# Substitutions in a minibinder against a histidine triad protein

The target is a histidine triad (HIT) protein from Pseudomonadota.

Target sequence: MFQLHERLAADTHKLGESRLCDVLLMNDNTWPWVILVPRVSGIREIYELPNEQQQRLLFESSALSEGMMELFGGDKMNVAALGNMVPQLHLHHIVRYQGDPAWPGPVWGKQPPVPYTEEQQASVKAKLQPLLEQLA

Starting binder sequence: GKKSMSAAEVAKIEYEHKYLRGKLRLLYRKLYRLLFRMKKKGDYSEENLKEAERLKEEIEKLSEEFQKARQKWMFAD

Every structure and binding outcome here comes from computation, and none from experiment.

## Round 1: R25W/R70G

In the starting binder, our first reference, Arg25 on helix 1 forms a salt bridge with target Asp75. Arg70 on helix 2 hydrogen-bonds to the target's Thr30 backbone and rests against its Tyr97. Can tryptophan and glycine replace them?

Result: Predicted binding is greatly reduced, and the binder cannot be placed reliably. A bulky ring may fit poorly at 25, while glycine removes a contacting side chain and may loosen the helix.

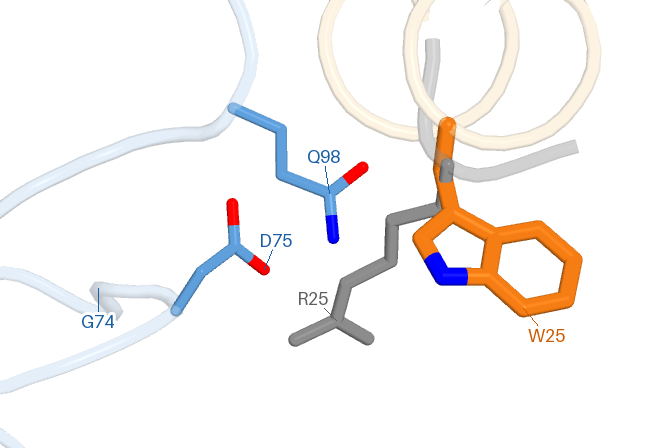
R25W near target Gly74, Asp75 and Gln98, with the old side chain gray, the new one orange and target residues blue. These views use one predicted model apiece and draw its polar contacts as dashes; the text goes by what most predictions agree on, which may be fewer bonds.

## Round 2: M74L/F75L/A76L

Binder Met74 touches target Pro32, Phe72, Tyr116 and Val124, and Phe75 meets target Tyr116, Gln120 and Val124. The backbone of Ala76 bonds to target Lys127. What if all three become leucine?

Result: The variant comes out behind in the prediction. Leu74 shifts to target Asn29 and Leu75 to target Glu119 and Gln120. Backbone bonds to target Ser123 and Lys127 still form, so leaving the hydrophobic patch is the likelier cost.

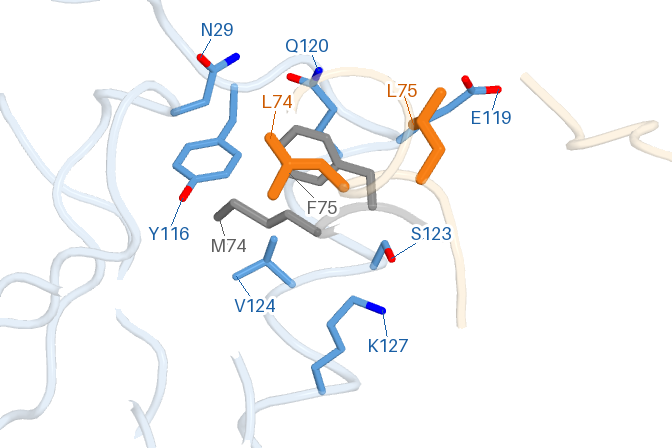
M74L/F75L with target Asn29, Tyr116, Glu119, Gln120 and Val124.

## Round 3: L24F/Q67L

Binder Leu24 only grazes target Gln98 and Gly99, while Gln67 bonds to the target's Thr30 backbone and touches its Pro101. How do phenylalanine and leucine fare here?

Result: The pair is predicted to destabilize the complex severely, leaving no dependable arrangement. The ring may crowd the target loop, or position 67 may need a polar tip.

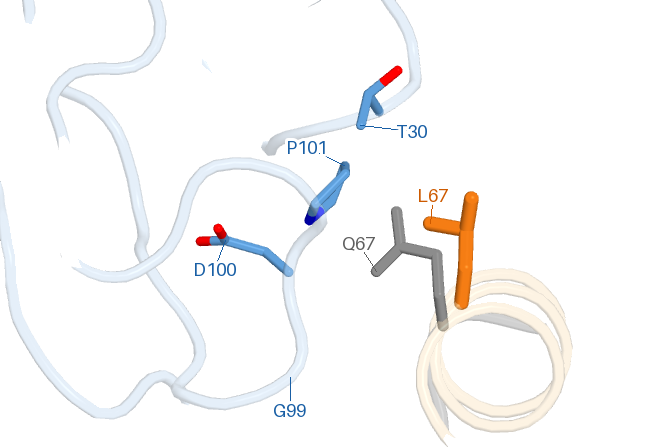
Q67L with target Thr30, Gly99, Asp100 and Pro101.

## Round 4: Y28R/Q67N/F75Y

Binder Tyr28 lies against target Gln98 and Trp103, Gln67 reaches target Thr30 and Pro101, and Phe75 covers target Tyr116 and Val124. What follows from adding a charge, shortening an amide and adding a hydroxyl, respectively?

Result: Predicted binding falls sharply, and the binder's position becomes uncertain. Lost aromatic packing, shorter reach or a hydroxyl on a nonpolar surface could each be responsible.

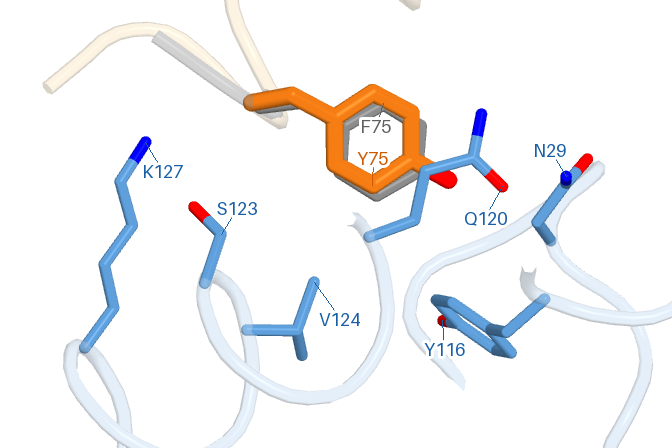
F75Y with target Asn29, Tyr116, Gln120 and Val124.

## Round 5: Y28W/W73Y

Binder Tyr28 contacts target Gln98 and Trp103, and Trp73, late in helix 2, contacts target Leu71 and Phe72. What happens when the two rings trade places?

Result: The exchange is predicted to strengthen binding and becomes the reference. Trp28 keeps both partners, adds target Pro104 and hydrogen-bonds to the target's Gln98 backbone. Tyr73 retains target Phe72 but releases Leu71. The broad indole and its NH plausibly suit the target loop, although neither substitution is tested alone.

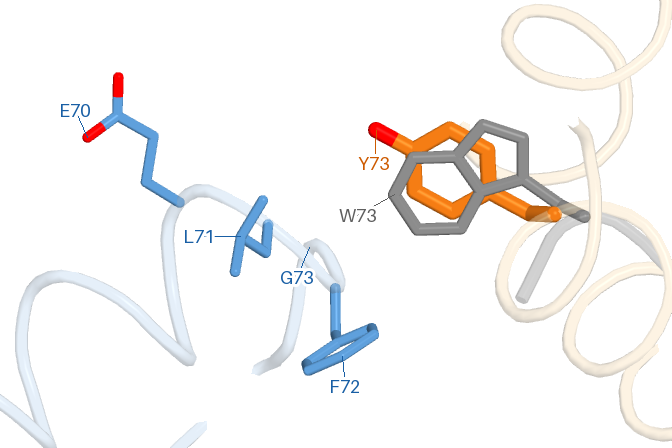
W73Y with target Glu70, Leu71, Phe72 and Gly73.

## Round 6: Q67R/R70N/M74I

Along helix 2, Gln67 now touches target Pro101, Arg70 bonds to the target's Asn29 and Thr30 backbones, and Met74 spans the hydrophobic patch. How does this face respond to arginine, asparagine and isoleucine?

Result: Predicted binding is improved, and all three substitutions carry forward. Arg67 gains a hydrogen bond to the target's Gly99 backbone. Asn70 gives up the backbone bonds but stays against target Tyr97, and Ile74 keeps target Pro32 and Phe72. Elsewhere, binder Arg21 gains a bond to the target's Gly74 backbone. The new bonds may outweigh the lost contacts.

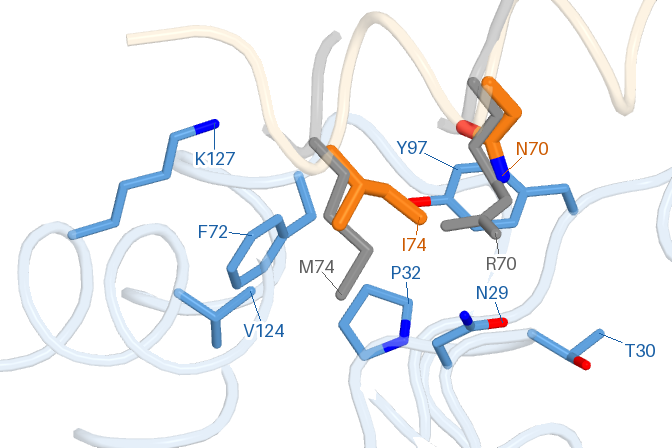
R70N/M74I with target Asn29, Thr30, Pro32, Phe72 and Tyr97.

## Round 7: K3Q/S63H

Binder Lys3, in the opening loop, has no lasting target contact, and Ser63 on helix 2 sits against target Gly99. What do glutamine and histidine bring?

Result: This variant comes out far behind in the prediction. His63 bonds to the target's Gly99 backbone and touches its Pro101, while binder Arg67 loses those very contacts. Histidine appears to displace a more useful neighbor.

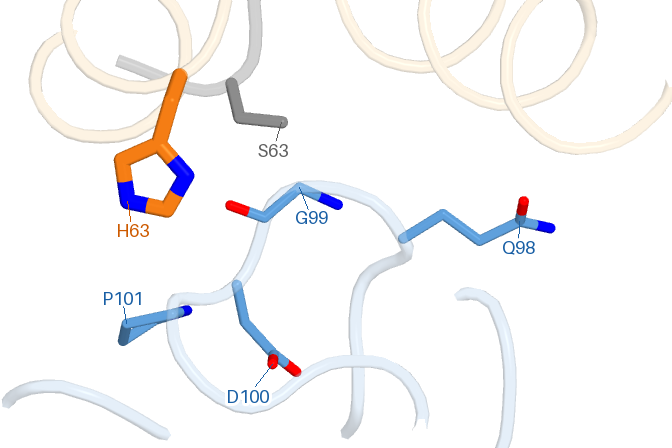
S63H with target Gln98, Gly99, Asp100 and Pro101.

## Round 8: S63T/D77Y

Binder Ser63 touches target Gly99, and the terminal Asp77 just brushes target Ser123. What is the effect of enlarging both?

Result: The pair is predicted to weaken binding greatly. Thr63 still meets target Gly99, Tyr77 gains target Ala126 and Lys127, and binder His17 leaves target Tyr97. These contacts do not explain so large a loss.

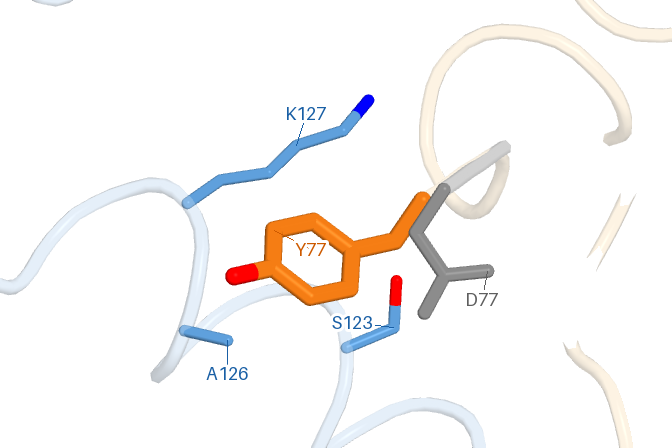
D77Y with target Ser123, Ala126 and Lys127.

## Round 9: K3D/Y73L/A76K

Binder Lys3 has no steady partner, Tyr73 leans on target Phe72, and the Ala76 backbone bonds to target Lys127. How do aspartate, leucine and lysine compare?

Result: Predicted binding is reduced. Leu73 retains its partners and Lys76 keeps the backbone bond, but its positive charge now lies near target Lys127. Repulsion is a plausible cause, as is losing the ring at 73.

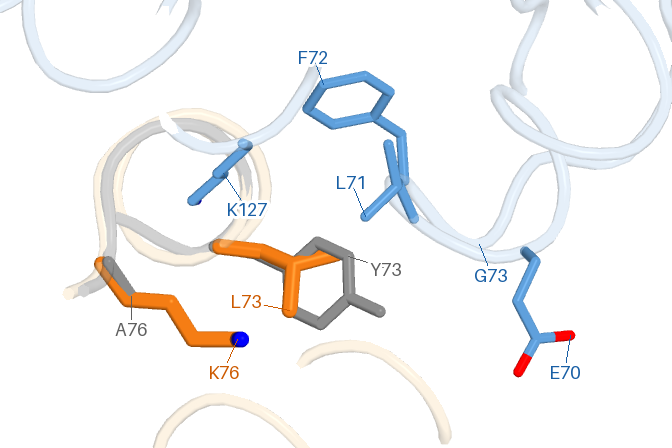
Y73L/A76K with target Leu71, Phe72 and Lys127.

## Round 10: L24V/Y73F

Binder Leu24 skims target Gln98 and Gly99, and Tyr73 contacts target Phe72. What comes of trimming a carbon from one and the hydroxyl from the other?

Result: Together they are predicted to stabilize the complex, giving a new reference. Val24 settles against target Gln98, Phe73 keeps target Phe72, and binder Arg21 gains packing against target Asp75. Compact valine may let helix 1 sit more snugly, and the hydroxyl seems dispensable, but the credit cannot be divided.

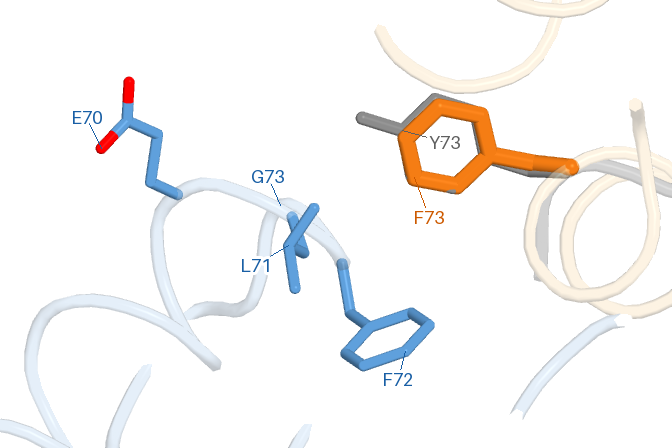
Y73F with target Glu70, Leu71, Phe72 and Gly73.

## Round 11: K2L/H17Q/F75G

Binder Lys2 hardly reaches target Glu119, His17 on helix 1 touches target Gly73, and Phe75 nestles among target Asn29, Tyr116, Gln120 and Val124. Where do leucine, glutamine and glycine leave the complex?

Result: It falls far behind in the prediction. Leu2 contacts target Glu119, but Gln17 and Gly75 make only glancing contacts, and the binder's Ile74 backbone loses its bond to target Lys127. Removing the ring probably costs most.

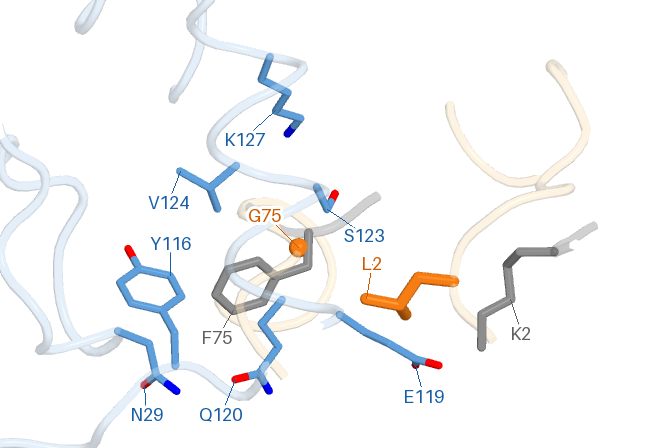
K2L/F75G with target Tyr116, Glu119, Gln120 and Val124.

## Round 12: K2E/Q71V/F75M

Binder Lys2 grazes target Glu119, Gln71 bonds to the target's Asn29 backbone, and Phe75 spans from target Asn29 to Val124. Can glutamate, valine and methionine serve instead?

Result: Predicted binding is much reduced. Glu2 has no steady contact, Val71 cannot make the hydrogen bond, and Met75 holds target Tyr116, Gln120 and Val124 but misses Asn29. Releasing that target loop from both positions may explain the drop.

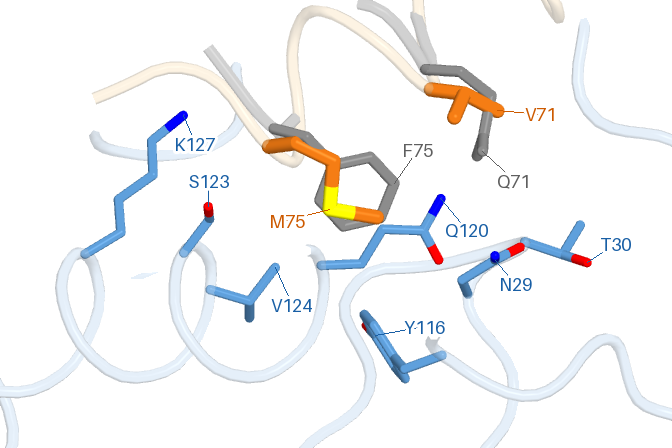
Q71V/F75M with target Asn29, Tyr116, Gln120 and Val124.

## Round 13: R25Q/L26V

On helix 1, Arg25 now rests on target Gln98, while Leu26 makes no persistent target contact. What difference do glutamine and valine make?

Result: Predicted binding is essentially unchanged, and the reference stays. Gln25 keeps target Gln98 and hydrogen-bonds to target Asp75, suggesting that a neutral polar side chain can stand in for the charged one.

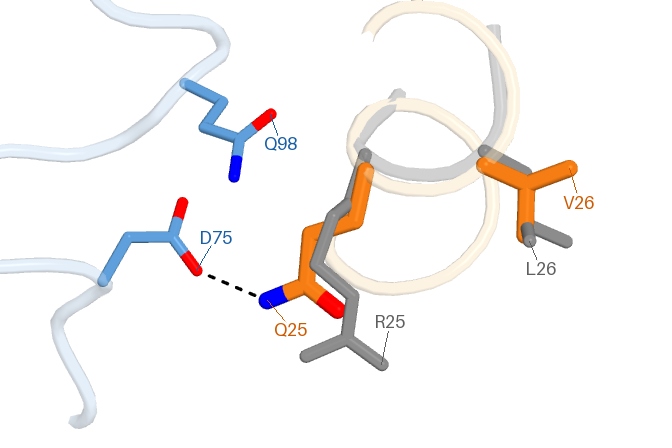
R25Q/L26V with target Asp75 and Gln98.

## Round 14: F66S/I74T

Binder Phe66 lies over target Tyr97 and Gly99, and Ile74 over target Pro32 and Phe72. How do small hydroxyl-bearing residues suit these helix 2 sites?

Result: They are predicted to destabilize the complex greatly, and no trustworthy placement emerges. Both remove nonpolar surface and favor a helix less, so either could undermine the packing.

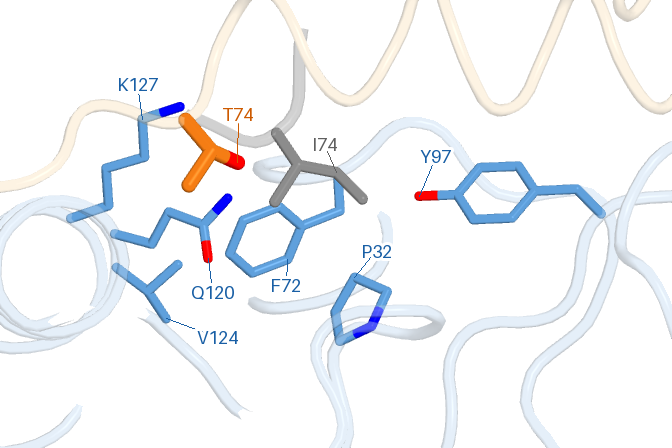
I74T laid onto the reference's pose, with target Pro32, Phe72, Tyr97 and Val124.

## Round 15: K2Q/R21M/N70A

Binder Arg21 bonds to the backbones of target Gly73 and Gly74 and forms a salt bridge with target Asp75. Asn70 touches target Tyr97, and Lys2 brushes target Glu119. What happens with glutamine at 2, methionine at 21 and alanine at 70?

Result: Predicted binding drops steeply, with no settled binding geometry. Methionine offers length without arginine's charge or hydrogen-bond donors, a likely cause, though Ala70 may contribute.

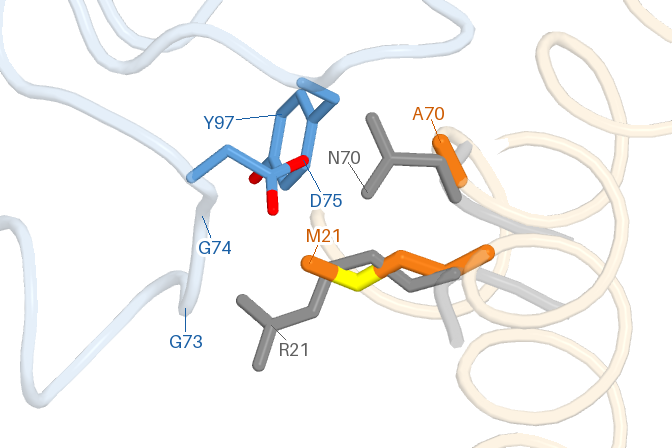
R21M/N70A with target Gly73, Gly74, Asp75 and Tyr97.

## Round 16: V24Y/R25Y

Binder Val24 and Arg25 both lean on target Gln98. How does that residue receive two tyrosines?

Result: The variant lands far behind in the prediction, and its contacts cannot be read with confidence. As in rounds 1 and 3, rings here may be too bulky for the gap between helix 1 and the target.

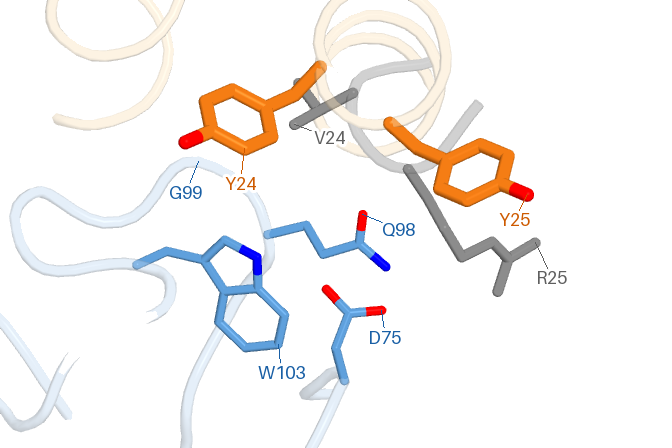
V24Y/R25Y with target Asp75, Gln98, Gly99 and Trp103.

## Round 17: F66T/R67N/F75L

Binder Phe66 and Arg67 hold the target loop from Tyr97 to Pro101, and Phe75 covers the patch around target Tyr116. What do three smaller side chains do?

Result: They are predicted to weaken binding severely, leaving the docking unresolved. Threonine and leucine lack a ring's broad face, and asparagine may fall short of target Gly99, so several anchors could be lost together.

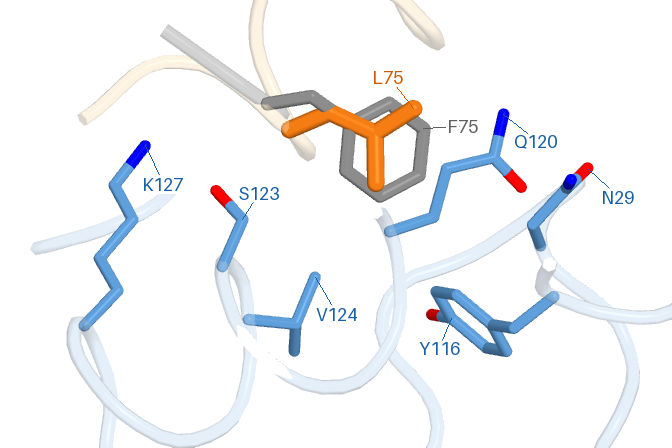
F75L with target Asn29, Tyr116, Gln120 and Val124.

## Round 18: K2N/N70V

Binder Lys2 lightly touches target Glu119, and Asn70 sits against target Tyr97. Does it matter if they become asparagine and valine?

Result: Predicted binding is greatly reduced. Both new residues keep the same partners, so the contacts offer no explanation. Valine's branching might sit awkwardly at this point in the helix, but that is conjecture.

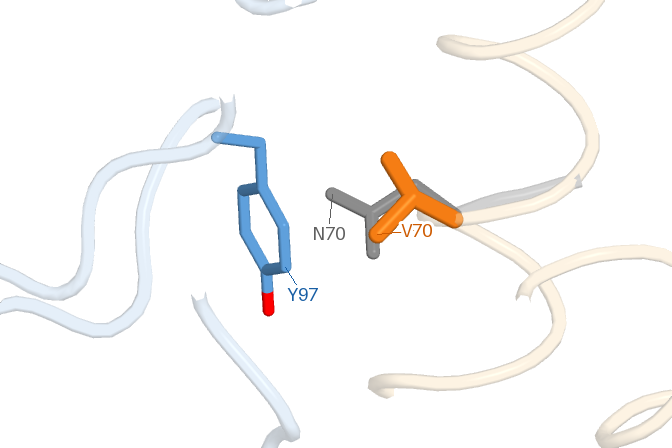
N70V with target Tyr97.

## Round 19: H17E/R21Q/I74Y

Binder His17 touches target Gly73, Arg21 grips target Gly73 through Asp75, and Ile74 meets target Pro32 and Phe72. How do glutamate, glutamine and tyrosine fit?

Result: The set is predicted to destabilize the complex strongly, and no credible arrangement appears. Helix 1 becomes more negative near target Asp75, which may repel it, and tyrosine may overfill the site at 74.

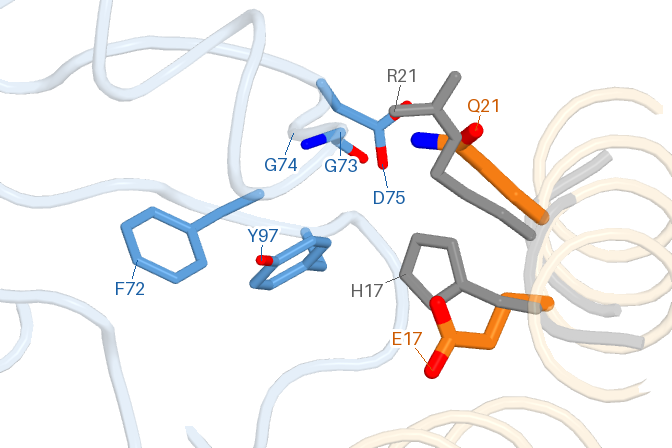
H17E/R21Q laid onto the reference's pose, with target Phe72, Gly73, Gly74, Asp75 and Tyr97.

## What this target wants from a binder

The best design is the reference from round 10. It carries L24V/Y28W/Q67R/R70N/W73F/M74I and comes out far ahead of the start in the prediction, with a confidently modelled interface.

Final binder sequence: GKKSMSAAEVAKIEYEHKYLRGKVRLLWRKLYRLLFRMKKKGDYSEENLKEAERLKEEIEKLSEEFRKANQKFIFAD

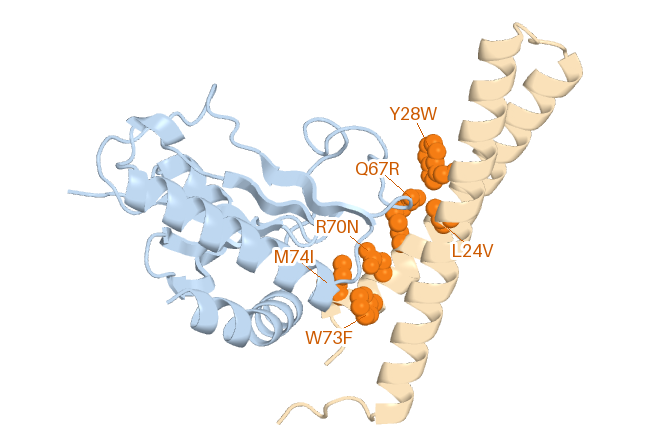
The final complex, with the target pale blue, the binder pale orange and side chains that differ from the start as orange spheres.

On helix 1, the predictions favor arginine at 21, pairing with target Asp75 and the neighboring glycine backbones, and tryptophan at 28, against target Gln98, Trp103 and Pro104. Between them they favor a compact aliphatic residue at 24 and a flexible polar one, arginine or glutamine, at 25.

On helix 2, they favor a small Ser63, an aromatic Phe66, a long hydrogen-bonding Arg67 and a polar Asn70 along the target's Tyr97 to Pro101 loop, with Gln71 reaching the backbone of target Asn29. The binder's hydrophobic Phe73, Ile74 and Phe75 then cover target Pro32, Phe72, Tyr116 and Val124, while the backbone from 73 to 76 bonds to target Ser123 and Lys127.

The predictions disfavor rings at binder positions 24 and 25, extra bulk at 63, glycine, alanine or valine at 70, a positive side chain beside target Lys127, and replacing Arg21, Phe66 or Phe75. Because every round combines substitutions, each of these preferences is an inference from changes made together.